Student: The target is an M67 family metallopeptidase from Chloroflexota: MILTREHVREIERHVALHAPLEACGLLAGKNNRVEHVLFVRNQAESPVRFVMDPVEQLRAFDWMDAQRLDLLGIFHSHPAGPETVSPTDIAEAAYPVVHVVCSQTGGVWKLRGFWIENDEAVEIVLRVVE

The starting nanobody, numbered sequentially along its chain, is: DVQLVESGGGSVQAGGSLRLSCAASGRSISSYSMAWFRQAPGKEREFVVAIRRRGGETSYADSVKGRFTISVDNAKDTVYLQMNSLKPEDTAVYYCAALYTTDYNGPPTDYWGLGTQVTVSS

The two are predicted to dock like this:
């Protein structure tokens, strides 16, 4: 999956704003290239779990359809860790898309991408371009 | 623009049922995802249920799941909310909404009805 430095900054600003609670959103684009970062409220209001707000999630899907964009990924944050997908993330994965985990250590955010399939996660490369 | 008018509200005893209707005019409801919200006195407006356009995928608030059912009649441009096993906690003004977003990260531009009162007594 390909995203720009500005997309990464948008994600980092969003997740930092909501820390220590988990934040989430969607990555929309074409041909495995992210074009838009769509913020979605975490209805769980939890530092260890996310549940996308159902109205905002529905708006995001309708908007992507209207723009003829594909869902390329789902992101969420782990402000206190772990730096990988949790067992809950694996069990609750509902979409066949890239899952991006945003974790921080010492105030520095890091993004990692995963495929989640058959209750397993495999890390994939996030290509950050200018 | 779409105009929305709710009806079917009223008073009912706990355990009873009501069916709300939301009639649309101006534009076809097939162009929108449709939702019901409710607002009890002194509380913030809360999400009840939505149905996505075209696919018909539904999403229910946990507090109403299994008791409420949304449906759509595209031929009549009408959305329904079947409310069963009503509880006093369901007492609220119920609003129909047509969800519309031109700029995802900007303010939503949804269309709202004026609401219909539902009162559930013990």
């Amino acid at each position: 999956m390909i995203l720009t430095r500005e997309h990464v900054r948008e994600i980092e600003r969003h997740v930092a704003l909501h820390a220590p609670l988990e934040a989430c959103g969607l990555l929309a684009g074409k041909n495995n290239r992210v074009e838009h970062v769509l913020f979605v409220r975490n209805q769980a209001e939890s530092p260890v779990r996310f549940v996308m707000d159902p109205v905002e999630q529905l708006r995001a899907f309708d908007w992507m359809d209207a723009q003829r964009l594909d869902l390329l990924g789902i992101f969420h944050s782990h402000p206190a860790g772990p730096e990988t997908v949790s067992p809950t993330d694996i069990a609750e994965a509902a979409y066949p898309v890239v899952h991006v985990v945003c974790s921080q250590t010492g105030g520095v955010w890091k993004l990692r991408g995963f495929w989640i399939e058959n209750d397993e996660a495999v890390e994939i490369v996030l290509r950050v371009v200018e | 623009d779409v105009q929305l008018v709710e009806s079917g509200g009223g008073s009912v005893q706990a355990g009873g049922s009501l069916r709300l209707s939301c009639a649309a005019s101006g534009r076809s409801i097939s162009s929108y995802s449709m939702a019901w919200f409710r607002q009890a006195p002194g509380k913030e407006r809360e999400f009840v249920v939505a149905i996505r356009r075209r696919g018909g995928e539904t999403s229910y608030a946990d507090s109403v799941k299994g008791r409420f059912t949304i449906s759509v009649d595209n031929a009549k441009d009408t959305v329904y909310l079947q409310m069963n096993s009503l509880k006093p906690e369901d007492t609220a003004v119920y609003y129909c909404a047509a969800l519309y977003t031109t700029d995802y990260n900007g303010p939503p531009t949804d269309y709202w009805g004026l609401g219909t009162q539902v009162t559930v007594s013990s």

Tutor: All structures and binding changes here come from computational predictions, not measurements.

Student: What does the first round, R52→Q + L99→R, do to the nanobody?

Tutor: Predicted binding is greatly reduced. In CDR2, R52 lies against target L58 and F61 and forms salt bridges with target D62 and D65, while L99 in CDR3 also touches that leucine. The variant has no reliable pose. Losing the charge pairs or putting a charge beside leucine could each be responsible.

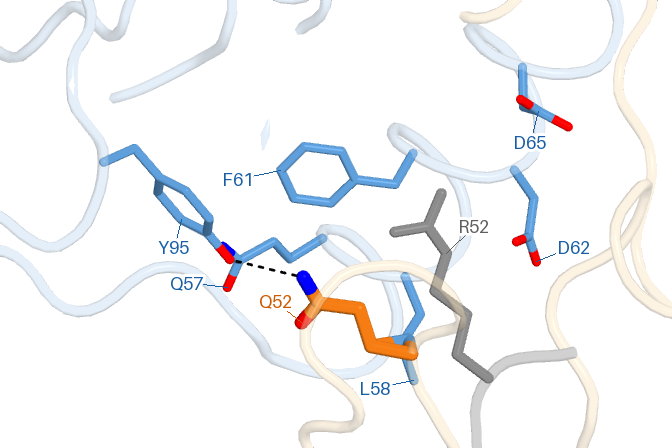
R52→Q near target L58, F61, D62 and D65, with the old side chain gray, the new one orange and target residues blue. Here and below, any dashes link polar atoms that lie close in one sampled model; some don't hold up in repeat predictions, and the text doesn't count them.

Student: And Y100→W + D110→Y in CDR3?

Tutor: The calculation strongly disfavors it. Y100 only grazes target R59, but D110 forms a salt bridge with it, which tyrosine cannot do. That is a plausible cause, though the mutations come together and their placement is uncertain.

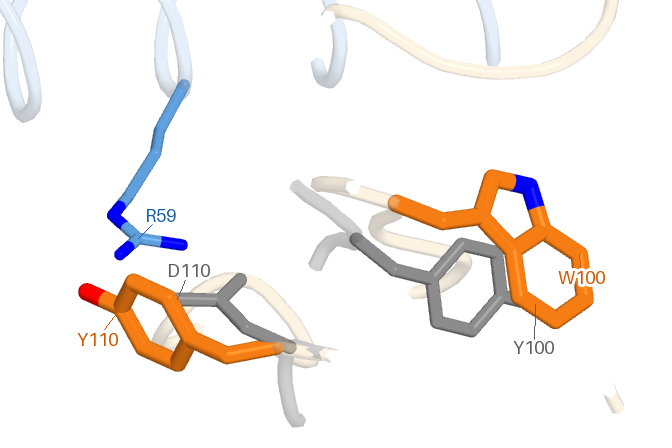
Y100→W + D110→Y near target R59, overlaid on the earlier pose.

Student: What about R52→V alone?

Tutor: Computed binding goes down sharply, and no convincing pose emerges. Valine is hydrophobic but short and uncharged, so the target's D62 and D65 probably call for arginine's reach and charge.

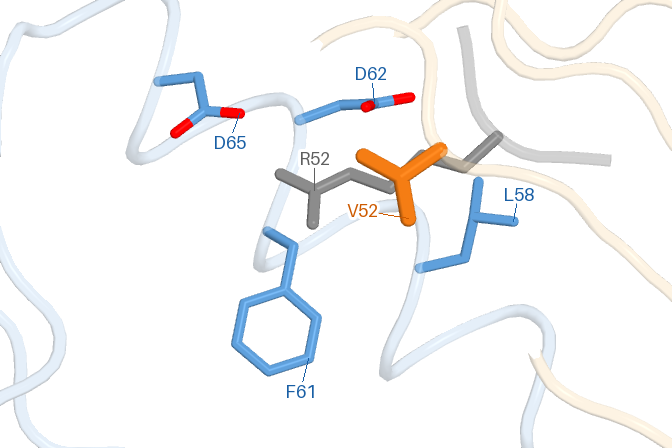
R52→V beside target L58, F61, D62 and D65.

Student: How does Y104→G fare?

Tutor: Predicted binding is much reduced. This CDR3 tyrosine nestles among target L38, F39, R59, A60 and W63 and hydrogen-bonds to the F39 backbone. The variant cannot be placed reliably, but glycine would presumably leave that largely hydrophobic patch uncovered.

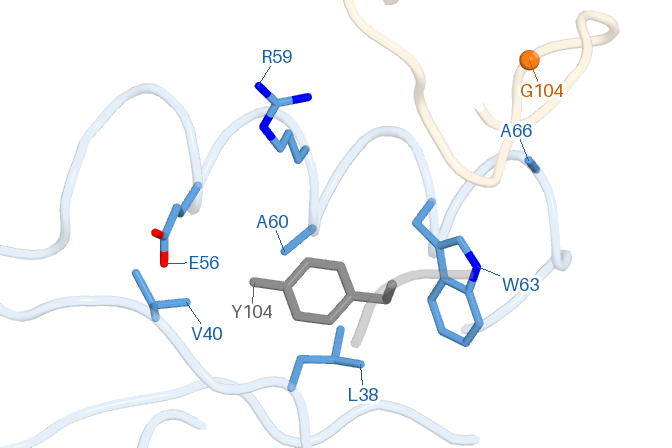
Y104→G overlaid on the earlier pose, near target L38, R59, A60 and W63.

Student: What about L99→I + Y104→W?

Tutor: Predicted binding is improved, and this becomes the template, the design that further mutations build on. I99 keeps target L58 and adds R59 and D62. W104 covers the tyrosine's patch, except for target F39 and its hydrogen bond.

The pose also shifts. Framework F37 gains target P54 and L58, and framework E44 hydrogen-bonds to target Q43, while some contacts go, including binder R52's bridge to target D62. Better hydrophobic fit may explain the gain, but neither mutation can take the credit alone.

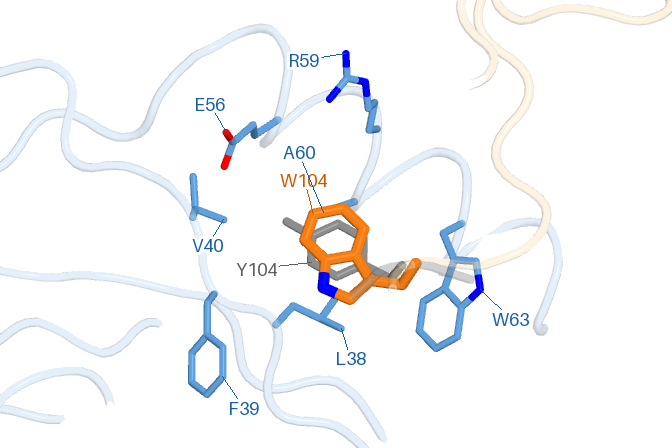
Y104→W among target L38, F39, R59, A60 and W63.

Student: What does R52→G + D110→Q do?

Tutor: It is heavily disfavored. In the template, R52 pairs with target D65 and D110 with target R59. Both binder charges are removed, which may be why no dependable pose is found.

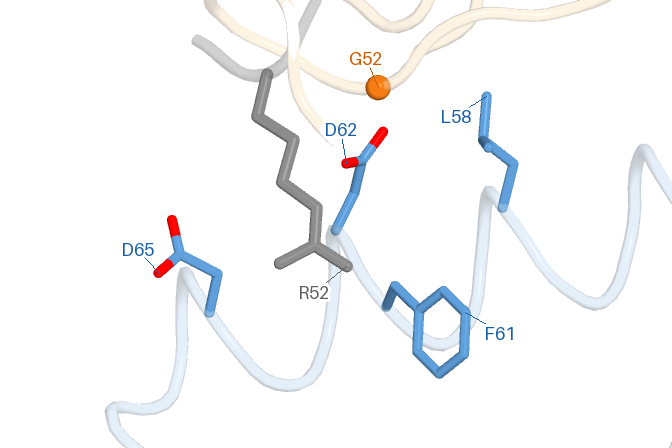
R52→G near target F61, D62 and D65.

Student: And R52→H + D110→E?

Tutor: Computed binding goes far down, with no trustworthy pose. Histidine is shorter than arginine and mostly neutral, so it likely pairs poorly with target D65. Glutamate keeps its charge, but its extra length may not suit target R59.

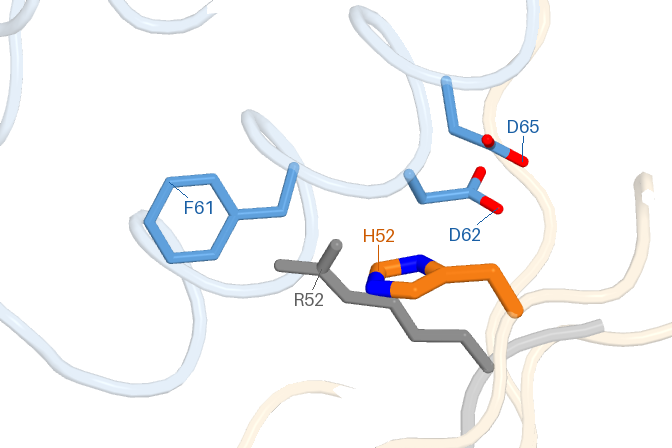
R52→H beside target F61, D62 and D65.

Student: What happens with S33→D + R53→Q?

Tutor: Predicted binding is greatly reduced. Target D62 takes a hydrogen bond from S33 in CDR1 and a salt bridge from R53 in CDR2. The new contacts are uncertain, but adding an acid while removing a base could repel that aspartate.

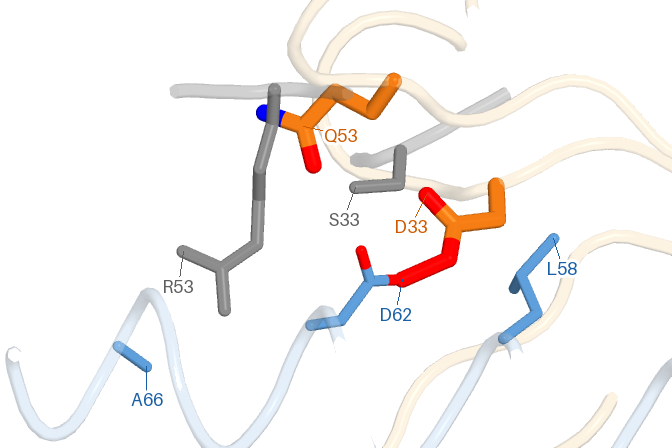
S33→D + R53→Q near target L58, D62 and A66.

Student: And R53→W + D103→N?

Tutor: The calculation strongly disfavors the pair and settles on no pose. Binder D103 only brushes target W63, so suspicion falls on the bulky tryptophan replacing a salt bridge to target D62, though this round cannot separate the two.

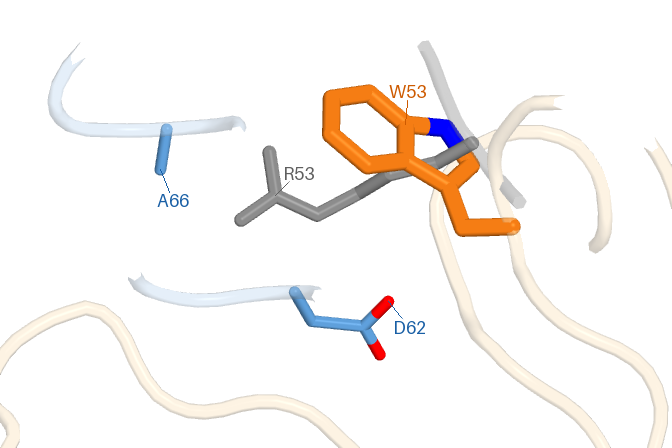
R53→W beside target D62 and A66.

Student: How about S33→K + D110→E?

Tutor: Computed binding goes down steeply, leaving no clear pose. Lysine could complement target D62 in charge, yet it may be too long for the serine's place. Glutamate could also disturb the pairing with target R59.

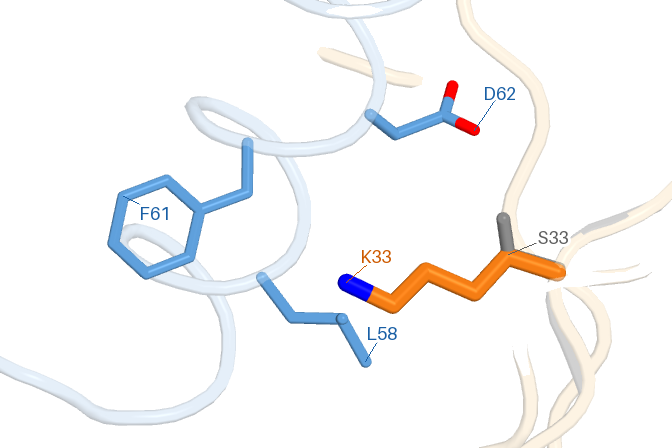
S33→K overlaid on the earlier pose, near target L58, F61 and D62.

Student: What does R54→W do in CDR2?

Tutor: Predicted binding is much reduced. R54 touches target D65 and hydrogen-bonds to its backbone, despite sitting near the target's positive R68. Tryptophan rests against target D65 and A66 without that bond. The new packing and relief from like charge apparently fail to compensate.

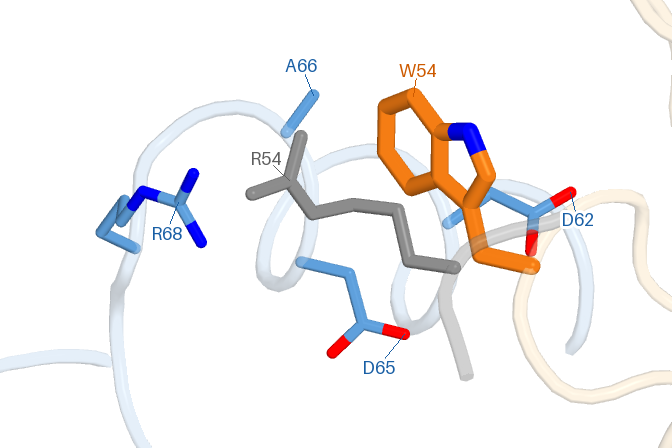
R54→W near target D65, A66 and R68.

Student: And A50→L + D103→T?

Tutor: It is strongly disfavored. A50 in CDR2 already touches target L58, so leucine may crowd it. Without a reliable pose that remains an inference, and changing binder D103, at the edge of target W63, may contribute.

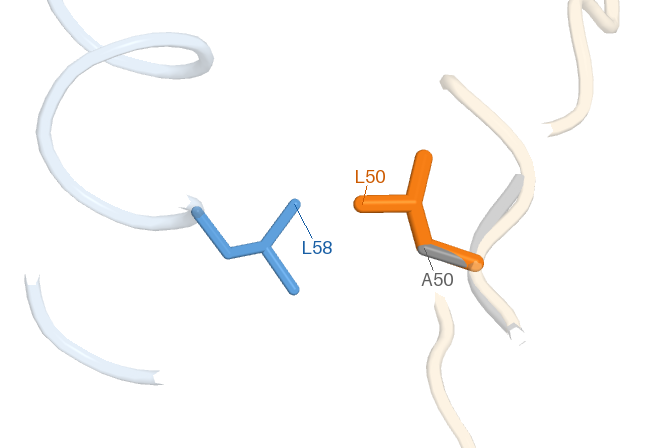
A50→L beside target L58, overlaid on the earlier pose.

Student: What about S33→T?

Tutor: Computed binding goes up, making this the new template. Threonine keeps the hydrogen bond to target D62 and adds packing against target L58, plausibly through its extra methyl group. Elsewhere, the backbone of binder R45 replaces E44 in hydrogen-bonding to target Q43, and binder R54 no longer sits close to target R68 or packs against D65.

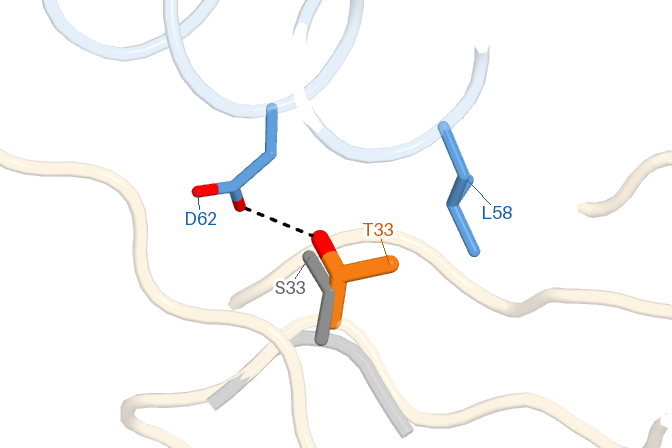
S33→T beside target L58 and D62.

Student: How does D110→Y fare alone?

Tutor: Predicted binding is greatly reduced. The salt bridge to target R59 disappears, and the nanobody takes a different pose with the tyrosine against target L58. This suggests that the charge pair helps set the binder's orientation.

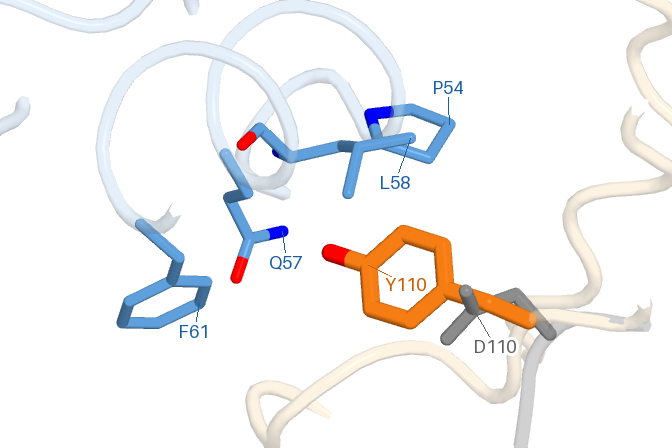
D110→Y near target P54, Q57, L58 and F61, with the old binder overlaid on the new pose.

Student: And D103→E?

Tutor: Predicted binding is essentially unchanged, so the template stays. Either acid only skims target W63, so the added length probably matters little.

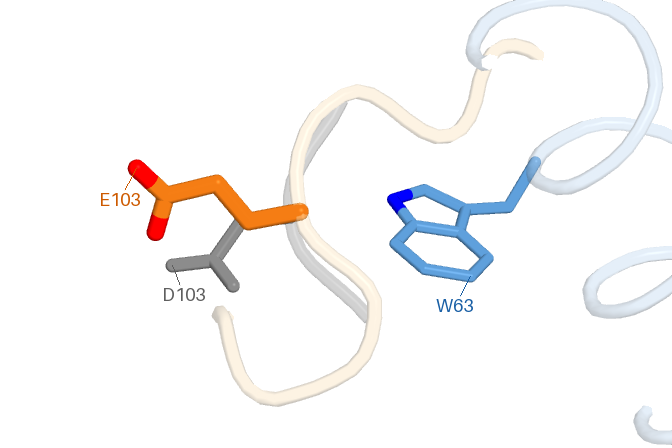
D103→E beside target W63.

Student: What about R52→K + T102→S?

Tutor: Computed binding holds about level, and neither mutation is kept. Lysine only grazes target D65, giving up arginine's salt bridge and its contact with target F61. In CDR3, S102 brushes target W63 as threonine does, and also Q67. The contacts do not explain this tolerance, but a long, positive side chain near the target's acids may be enough.

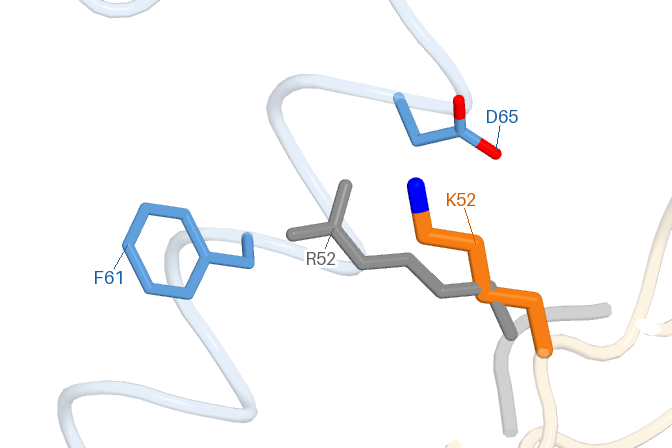
R52→K near target F61 and D65.

Student: What does R53→N do?

Tutor: Predicted binding is about unchanged, and the template keeps R53. Asparagine trades the salt bridge to target D62 for packing and a backbone hydrogen bond with the same residue. The pose shifts, with binder F47 gaining target P54 and V55 as binder F37 loses target P54 and L58. Such exchanges may roughly cancel.

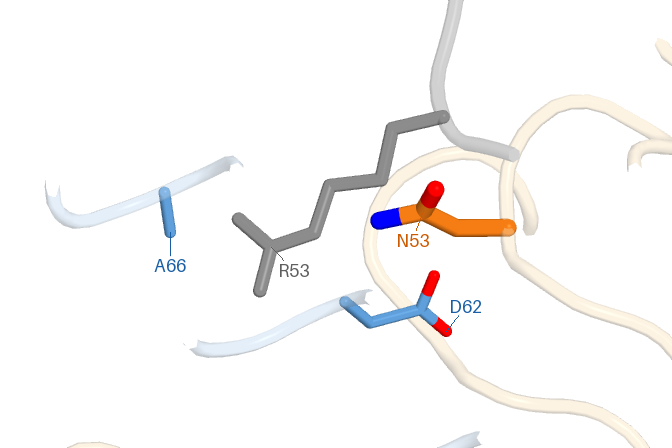
R53→N beside target D62 and A66.

Student: And R52→K + I99→L?

Tutor: The calculation strongly disfavors it and gives no reliable pose. Since K52 is tolerated alongside S102, the likelier cause is losing isoleucine's fit against target L58, R59 and D62. The starting design does bind in the model with L99, however, so the two mutations may compound each other.

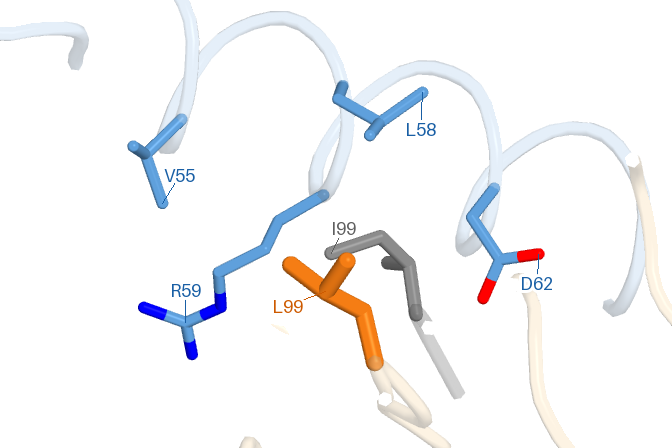
I99→L among target V55, L58, R59 and D62.

Student: Which design comes out best overall?

Tutor: The one carrying S33→T + L99→I + Y104→W. Its predicted binding is greatly improved over the start, with moderate confidence in the interface. Its sequence is: DVQLVESGGGSVQAGGSLRLSCAASGRSISSYTMAWFRQAPGKEREFVVAIRRRGGETSYADSVKGRFTISVDNAKDTVYLQMNSLKPEDTAVYYCAAIYTTDWNGPPTDYWGLGTQVTVSS

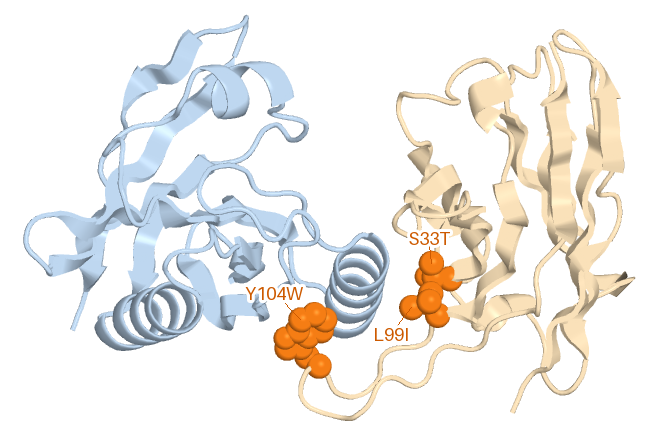
The final complex, with the target pale blue, the binder pale orange and side chains that differ from the start as orange spheres.

Student: So what does this target want from a binder?

Tutor: The predictions favor hydrophobic cover along the target's helix from P54 to A66, with matching charges beside it. Binder W104 supplies a large aromatic for target L38, R59, A60 and W63. Branched I99 and small A50 meet target L58, while framework F37 and W112 cover target V55. Small hydroxyl side chains, binder T33 and T101, hydrogen-bond to target D62.

For charge, they favor aspartate at binder position 110 facing target R59, and a long, positive residue at 52 near target D65. Binder position 53 accepts arginine or asparagine, and 103 either acid.

They argue against valine at binder position 52, glycine at 104, tryptophan at 54 and tyrosine at 110. Charges at 33 and extra bulk at 50 or 53 also look unfavorable, though that evidence comes only from paired mutations.